User: The target is a bacterial DUF4287 domain-containing protein.

Target sequence: MTEKKSGFRRISDAAVREKTGKNWPEWFAELDKFCTPPKGHALIASHLERYHGLSPWWAQAVTIRWEWERGLRK

Starting minibinder: SSEEEEEEIVRLAREGIERFPRDAQVVRAALELGREAIRLARELGAAAERELRELIRRLRRAFQSEESPLEYLPEAGEVAEKIIEKARQ

Here is the predicted structure of the unmutated complex.
């Protein structure tokens, strides 16, 4: 049973794949690589827009979701 | 009018950023998406009137949230994207 999630955590793997081309594990792997060494929120979002072609909205969603997954945001 | 509602949404977004400055970038991105969807809904007229009212309601809720804009912004973004998709048809 999937836990009830709030905010950007409610976006399913299917939904993010449909809108961005990758599911959450795939995005997390991409950002883990980019953020070695660590990067700030703005650079992550800009990278997603520029090199992965995400809209500003989806760049923010993916960045925030990754930050939560990695304990960088509460 | 819808222009007055859009100006209210802009003001509420700024107030939300003041309350949650850490979320400023996502609030700005949501505002830009929402404004694009409002513009397109106006062009679609009656075909998108219900979705436009829904979008404005959800943006108000998100930007006025005492907890965080992040709690409700994904739902507003979903409605905005539905309007944009409809406009492409």
């Amino acid at each position: 049973m999937t836990e009830k999630k709030s905010g950007f955590r409610r976006i399913s793997d299917a939904a993010v794949r449909e809108k961005t081309g990758k599911n959450w594990p795939e995005w997390f792997a991409e950002l883990d690589k980019f953020c070695t060494p660590p990067k700030g929120h703005a650079l992550i979002a800009s990278h997603l827009e520029r090199y992965h072609g995400l809209s500003p909205w989806w760049a923010q969603a993916v960045t925030i979701r990754w930050e939560w997954e990695r304990g960088l945001r509460k | 009018s819808s222009e007055e509602e859009e100006e209210e949404i802009v003001r509420l977004a700024r107030e939300g950023i003041e309350r949650f400055p850490r979320d400023a970038q996502v609030v700005r991105a949501a505002l830009e998406l929402g404004r694009e969807a409002i513009r397109l809904a106006r062009e679609l007229g009656a075909a998108a009137e219900r979705e436009l009212r829904e979008l404005i309601r959800r943006l108000r809720r998100a930007f006025q949230s005492e907890e965080s804009p992040l709690e409700y912004l994904p739902e507003a973004g979903e409605v905005a994207e539905k309007i944009i998709e409809k406009a492409r048809q």

Every structure and effect discussed here comes from computer prediction, with nothing measured in a lab.

What does R22Q do to the binder?

Advisor: Predicted affinity is essentially unchanged, so the starting design remains the incumbent. Arg22, in a binder loop, hydrogen-bonds to the backbone of the target's Leu72 but lies near the target's Arg73, another positive charge. Gln22 gives up the bond and only grazes Arg73. The lost bond and the relieved repulsion may cancel out.

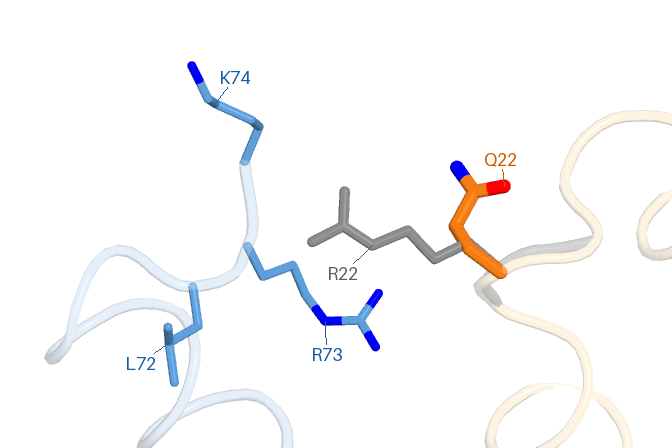
R22Q beside the target's Leu72, Arg73 and Lys74, with the old side chain gray, the new one orange and target residues blue. In every panel, a dashed line is a polar contact in that particular model; the text follows the consensus of the predictions, so the two can differ.

User: What about E81V, in the binder's fourth helix?

Advisor: Predicted affinity falls, and the mutant is dropped. Glu81 rests against the target's Trp58 and hydrogen-bonds to it. Valine, short and nonpolar, cannot form that bond and touches the target's Lys19 instead. Farther away, a hydrogen bond from the binder's Val26 backbone to the target's Gln60 disappears, and the binder's Gln25 bonds to Gln60.

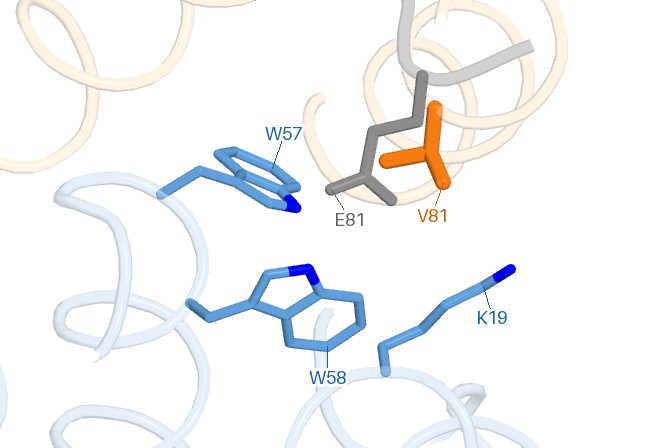
E81V with the target's Lys19, Trp57 and Trp58.

User: And A30W, in the second helix?

Advisor: It brings a steep fall in predicted affinity. Ala30 lies against the target's Trp57, and with tryptophan there, the binder has no reliably predicted placement. No new contacts can be trusted, but a spot that suits a methyl group probably lacks room for a double ring.

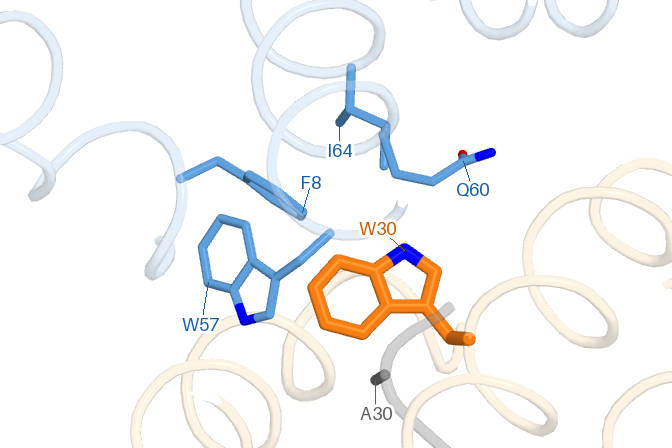
A30W with the target's Phe8, Trp57, Gln60 and Ile64.

User: How does P74L fare?

Advisor: Predicted affinity decreases sharply. Pro74, in the binder's fourth helix, nestles against the target's Gly7 and Phe8. Leucine reaches the target's Trp57, Ala61 and Trp68 instead, while the binder's Val26 loses both its contact with Phe8 and its bond to Gln60. Proline's compact ring seems to fit in a way that a longer hydrophobic side chain cannot.

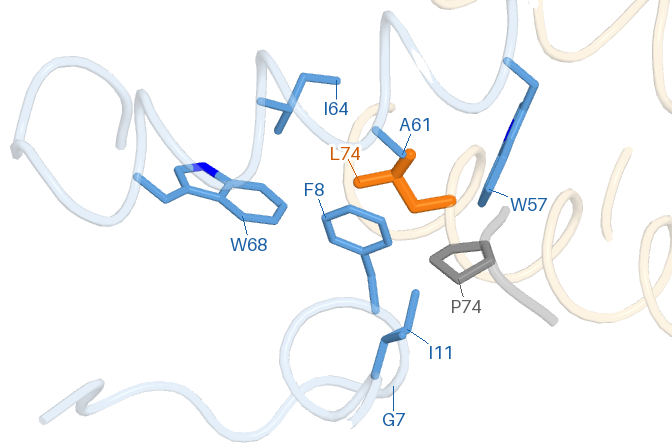
P74L among the target's Gly7, Phe8, Ile11, Trp57, Ala61, Ile64 and Trp68.

User: What happens with E85P?

Advisor: Predicted affinity falls. The binder's Glu85 forms a salt bridge with the target's Lys19, which proline hardly reaches. The binder's Glu81, one turn back along the fourth helix, also loses its hold on Trp58. Proline lacks both a charge and a backbone NH, so it may distort the helix as well as removing the bridge.

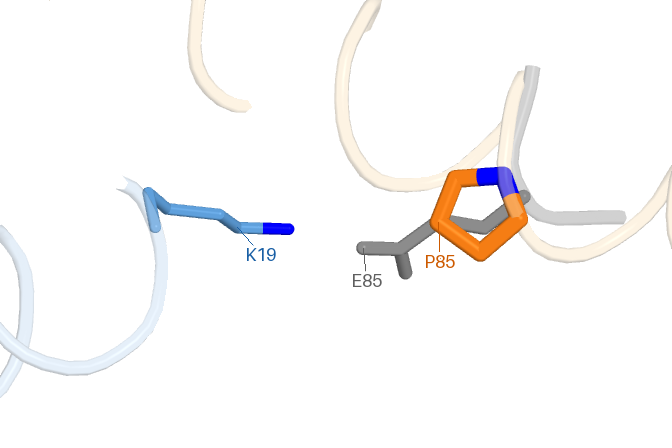
E85P with the target's Lys19.

User: What is the effect of L33Y?

Advisor: There is a large decrease in predicted affinity. Leu33, in the binder's second helix, leans on the target's Trp57, and tyrosine does too. Elsewhere the binder gains contacts at Arg22 and Ala29, but loses the Val26 bond to Gln60 and Leu70's contact with the target's Arg73. The bulkier ring may nudge the binder out of its seat.

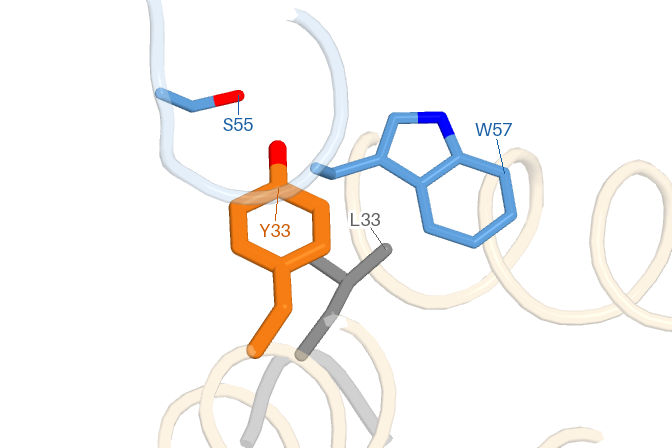
L33Y with the target's Ser55 and Trp57.

User: How about E81Y?

Advisor: Predicted affinity decreases with this mutant. Tyrosine keeps a hydrogen bond to the target's Trp58 but lies against Trp57, whereas glutamate did both jobs on Trp58. Taken with valine, this suggests that a hydrogen bond alone is not enough, and that glutamate's shape or charge matters.

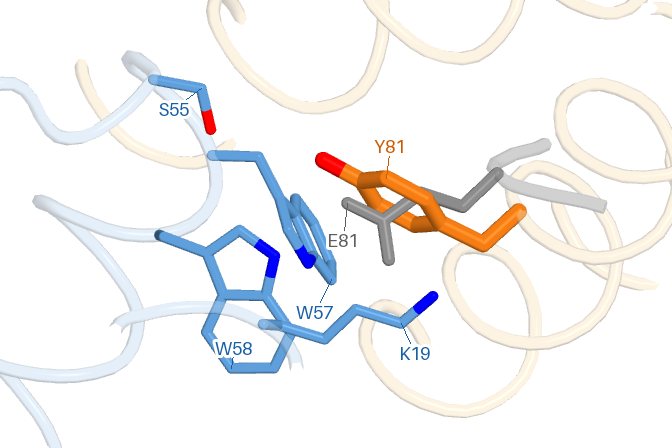
E81Y with the target's Lys19, Ser55, Trp57 and Trp58.

User: What does L70W do?

Advisor: Predicted affinity holds about level, and the incumbent stays. Leu70, in the binder's fourth helix, touches the target's Phe8, Ile64 and Arg73. Tryptophan keeps Phe8 and trades the others for Gly7 and Lys74, while the binder's Glu71 gains a backbone hydrogen bond with Gly7. The site evidently has room for a large ring, but the exchange looks even.

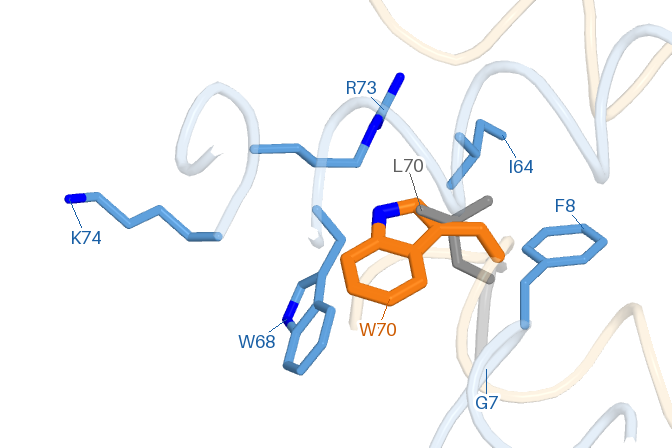
L70W with the target's Gly7, Phe8, Ile64, Trp68, Arg73 and Lys74.

User: And G77E?

Advisor: It leaves predicted affinity much the same and is not kept. Gly77, in the binder's fourth helix, scarcely meets the target's Trp57, while glutamate lies against it. However, the binder's Glu71 loses a hydrogen bond to the target's Ser6, and its Glu75 loses a salt bridge to the target's Arg10. These losses may offset the added contact.

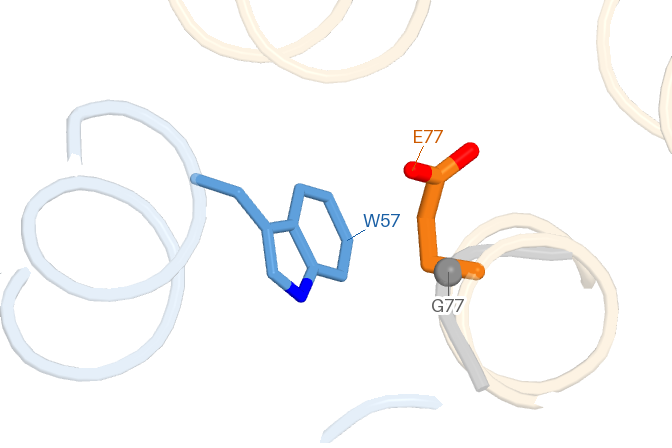
G77E with the target's Trp57.

User: Where does L33F come out?

Advisor: Predicted affinity falls, though less than with tyrosine. Phenylalanine touches the target's Trp57 just as leucine does, so the contacts do not explain the decrease. With both rings doing worse, leucine's smaller, more flexible shape is probably the better match.

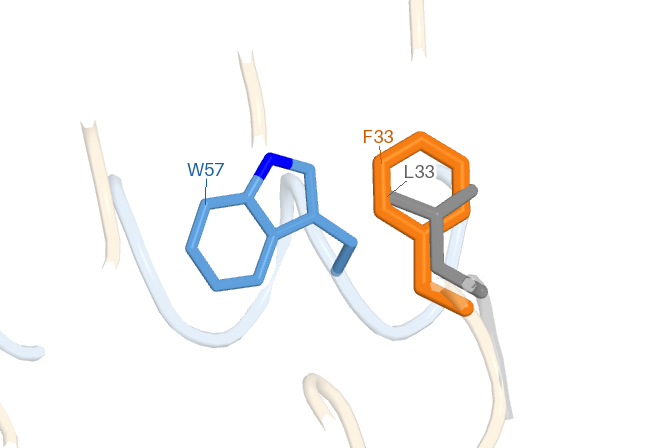
L33F with the target's Trp57.

User: What about Q25T?

Advisor: The mutation decreases predicted affinity. Gln25, in the binder's second helix, reaches the target's His41 and Ala42. The shorter threonine leaves both and hydrogen-bonds to the target's Gln60, while the Val26 bond to Gln60 and the Glu71 bond to Ser6 vanish. The new bond apparently does not make up for these losses.

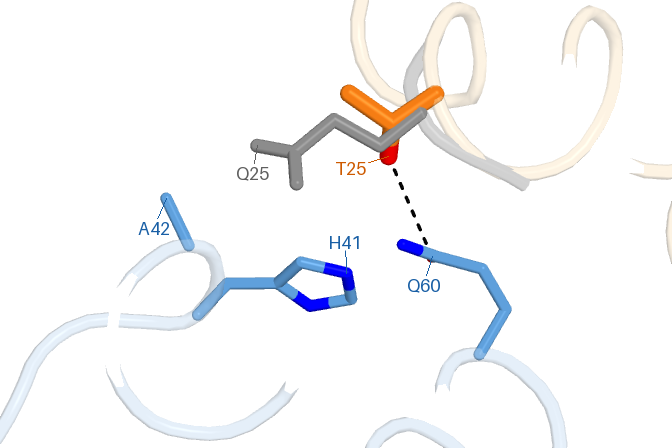
Q25T with the target's His41, Ala42 and Gln60.

User: How does L70Y compare with the incumbent?

Advisor: Predicted affinity falls. Tyrosine keeps leucine's contacts with the target's Phe8, Ile64 and Arg73, adds Trp68 and hydrogen-bonds to Arg73. Those gains do not account for the result. The Val26 bond to Gln60 is lost again, so accommodating this ring may cost something elsewhere in the interface.

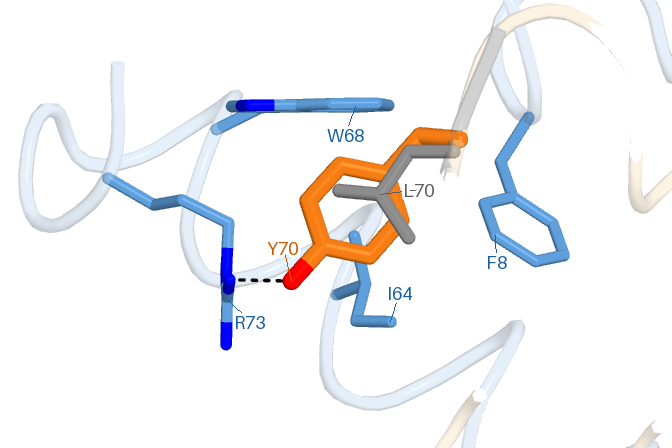
L70Y with the target's Phe8, Ile64, Trp68 and Arg73.

User: What does L73A do?

Advisor: A decrease in predicted affinity follows. Leu73, in the binder's fourth helix, lies on the target's Trp57. Alanine still touches that ring but offers much less nonpolar surface. The binder's Ala29 now meets Trp57 and the Val26 bond to Gln60 goes, which suggests some settling around the vacated space.

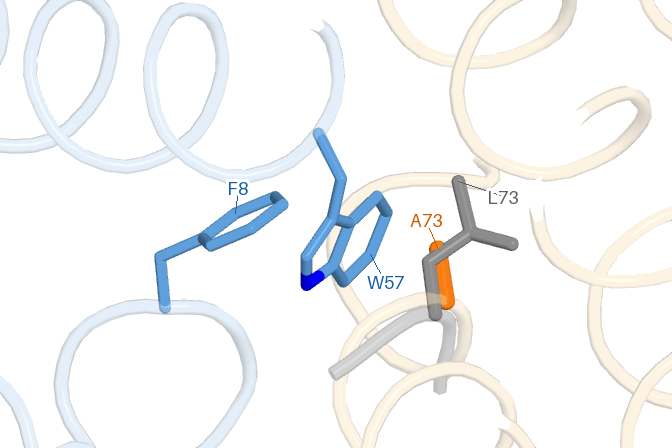
L73A with the target's Phe8 and Trp57.

User: And Q25L?

Advisor: Predicted affinity rises, and this mutant becomes the incumbent. Glutamine touched the target's His41 and Ala42, while leucine touches only Ala42. A nonpolar side chain plausibly suits alanine's methyl group better than an amide, which is costly to pull out of water. Unlike threonine, leucine also reaches Ala42 and leaves the Val26 bond to Gln60 intact.

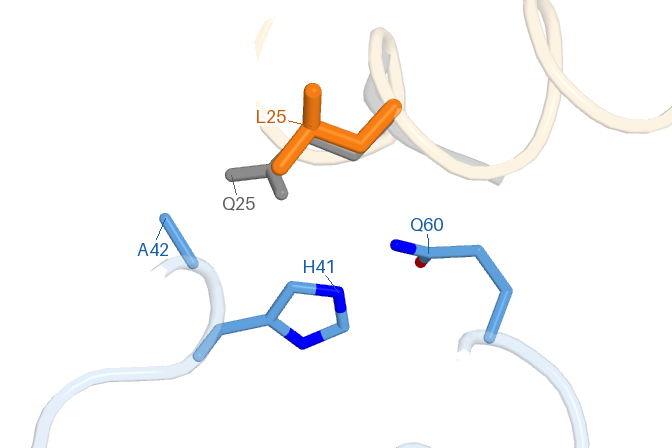
Q25L with the target's His41, Ala42 and Gln60.

User: With Leu25 in place, what does E85D do?

Advisor: Predicted affinity barely moves, so the incumbent keeps Glu85. Aspartate preserves the salt bridge with the target's Lys19 and avoids glutamate's close approach to the target's like-charged Glu18, without clear benefit. Given the proline result, an acid that is compatible with the helix seems to matter more than its exact length.

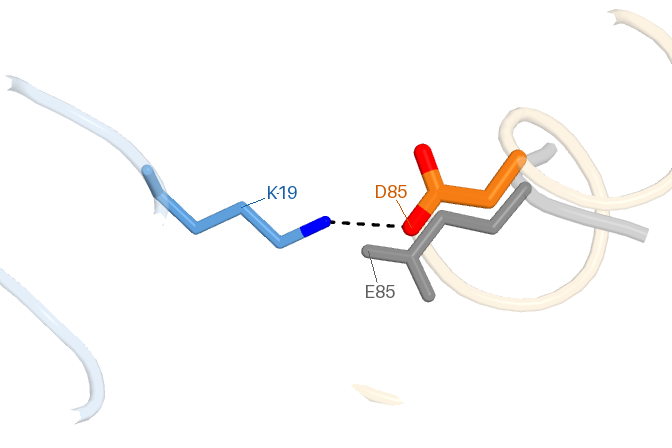
E85D with the target's Lys19.

User: What happens with L70E?

Advisor: Predicted affinity increases, giving a new incumbent that carries both Leu25 and Glu70. In the previous incumbent, Leu70 touches the target's Ile64 and Arg73. Glutamate forms a salt bridge with Arg73, hydrogen-bonds to the target's Trp68 and lies against Ser6, Phe8 and Trp68. The binder backbone also gains hydrogen bonds, from Glu70 to Gly7 and from Glu71 to Gly7 and Arg10. A carboxylate can engage both arginine's charge and tryptophan's ring NH, which may anchor this stretch better than the uncharged side chains did.

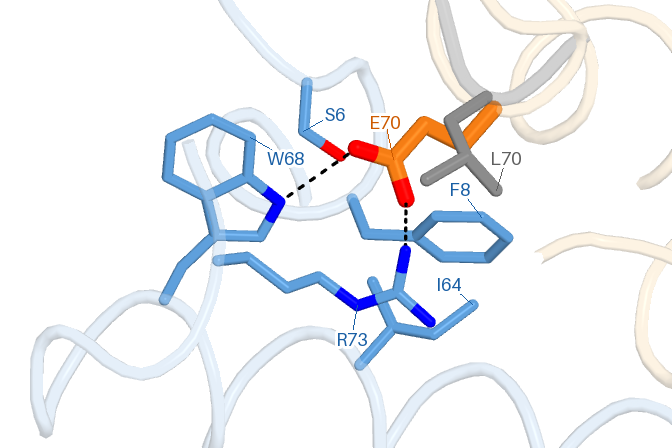
L70E with the target's Ser6, Phe8, Ile64, Trp68 and Arg73.

User: How does A29V fare?

Advisor: Predicted affinity falls a long way, and the incumbent stands. Ala29, in the binder's second helix, sits against the target's Pro56. With valine, the binder docks differently, and this residue meets the target's Trp57, Gln60 and Ala61. The original fit is probably too close to admit two extra methyl groups.

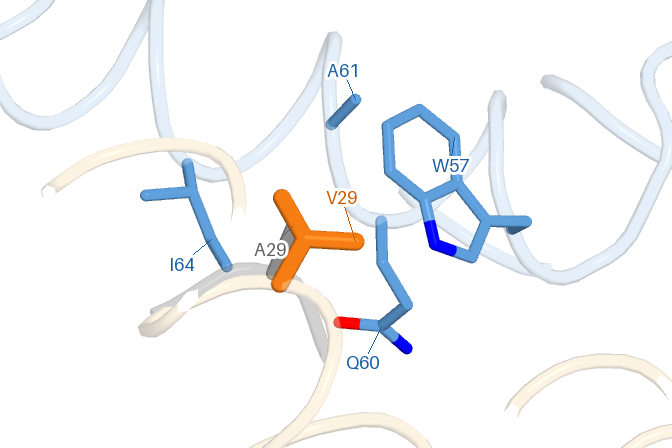
A29V with the target's Trp57, Gln60, Ala61 and Ile64, the old binder laid onto the new pose.

User: What about E70Q?

Advisor: Predicted affinity decreases, so Glu70 stays. Glutamine still touches the target's Trp68, but the hydrogen bond to it, the salt bridge to Arg73 and the contacts with Ser6 and Phe8 are gone. So are the nearby backbone bonds to Gly7 and Arg10. Since glutamine is nearly the same size as glutamate, the negative charge is probably what holds this network together.

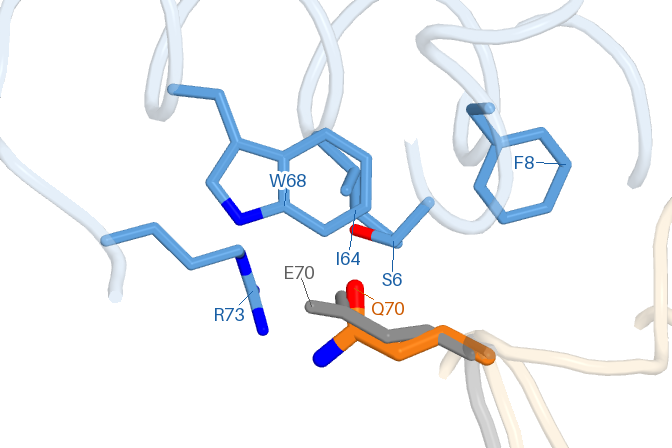
E70Q with the target's Ser6, Phe8, Ile64, Trp68 and Arg73.

User: Which design is best overall?

Advisor: It is the starting design with Q25L and L70E. Its predicted affinity is far higher than at the start, and its interface is modelled with confidence.

Final sequence: SSEEEEEEIVRLAREGIERFPRDALVVRAALELGREAIRLARELGAAAERELRELIRRLRRAFQSEESPEEYLPEAGEVAEKIIEKARQ

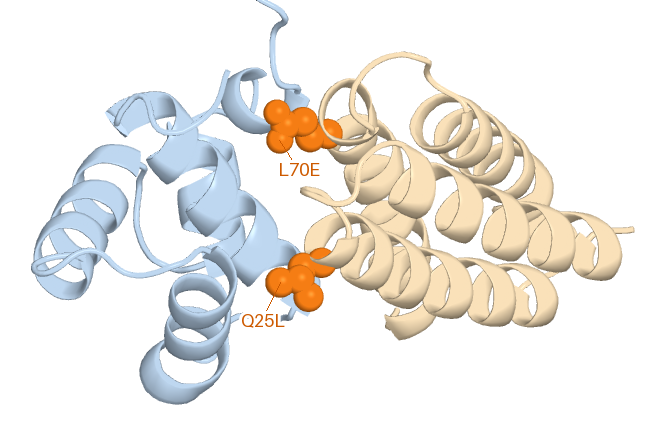
The final complex, with the target pale blue, the binder pale orange and the side chains at Q25L and L70E as orange spheres.

User: What does this target want from a binder?

Advisor: The predictions favor a close-fitting nonpolar center, supplied by the binder's second and fourth helices. Small alanines at 29 and 30 lie against the target's Pro56 and Trp57, leucines at 33 and 73 cover Trp57, and Pro74 fits against Gly7, Phe8 and Ile11. Leucine is preferred at 25, facing the target's Ala42. The binder's Val26, never mutated, touches Phe8, Gln60 and Ile64, and its backbone bond to Gln60 is missing in many mutants with lower predicted affinity.

Around that center, the predictions favor acidic side chains: glutamate at 70 for the target's Arg73 and Trp68, glutamate at 81 for Trp58, and either acid at 85 for Lys19. The binder's Asp23 adds a salt bridge to Arg73, and its Glu71 and Glu75 to Arg10, though none was mutated. Positions 22 and 77 each tolerate the one substitution tried.

The predictions disfavor extra bulk at 29, 30 and 33, leucine in place of Pro74, alanine at 73, threonine at 25, valine or tyrosine at 81, proline at 85 and removing the charge at 70. Extra contacts alone do not ensure higher predicted affinity, and matching each spot's shape and charge appears to count for more.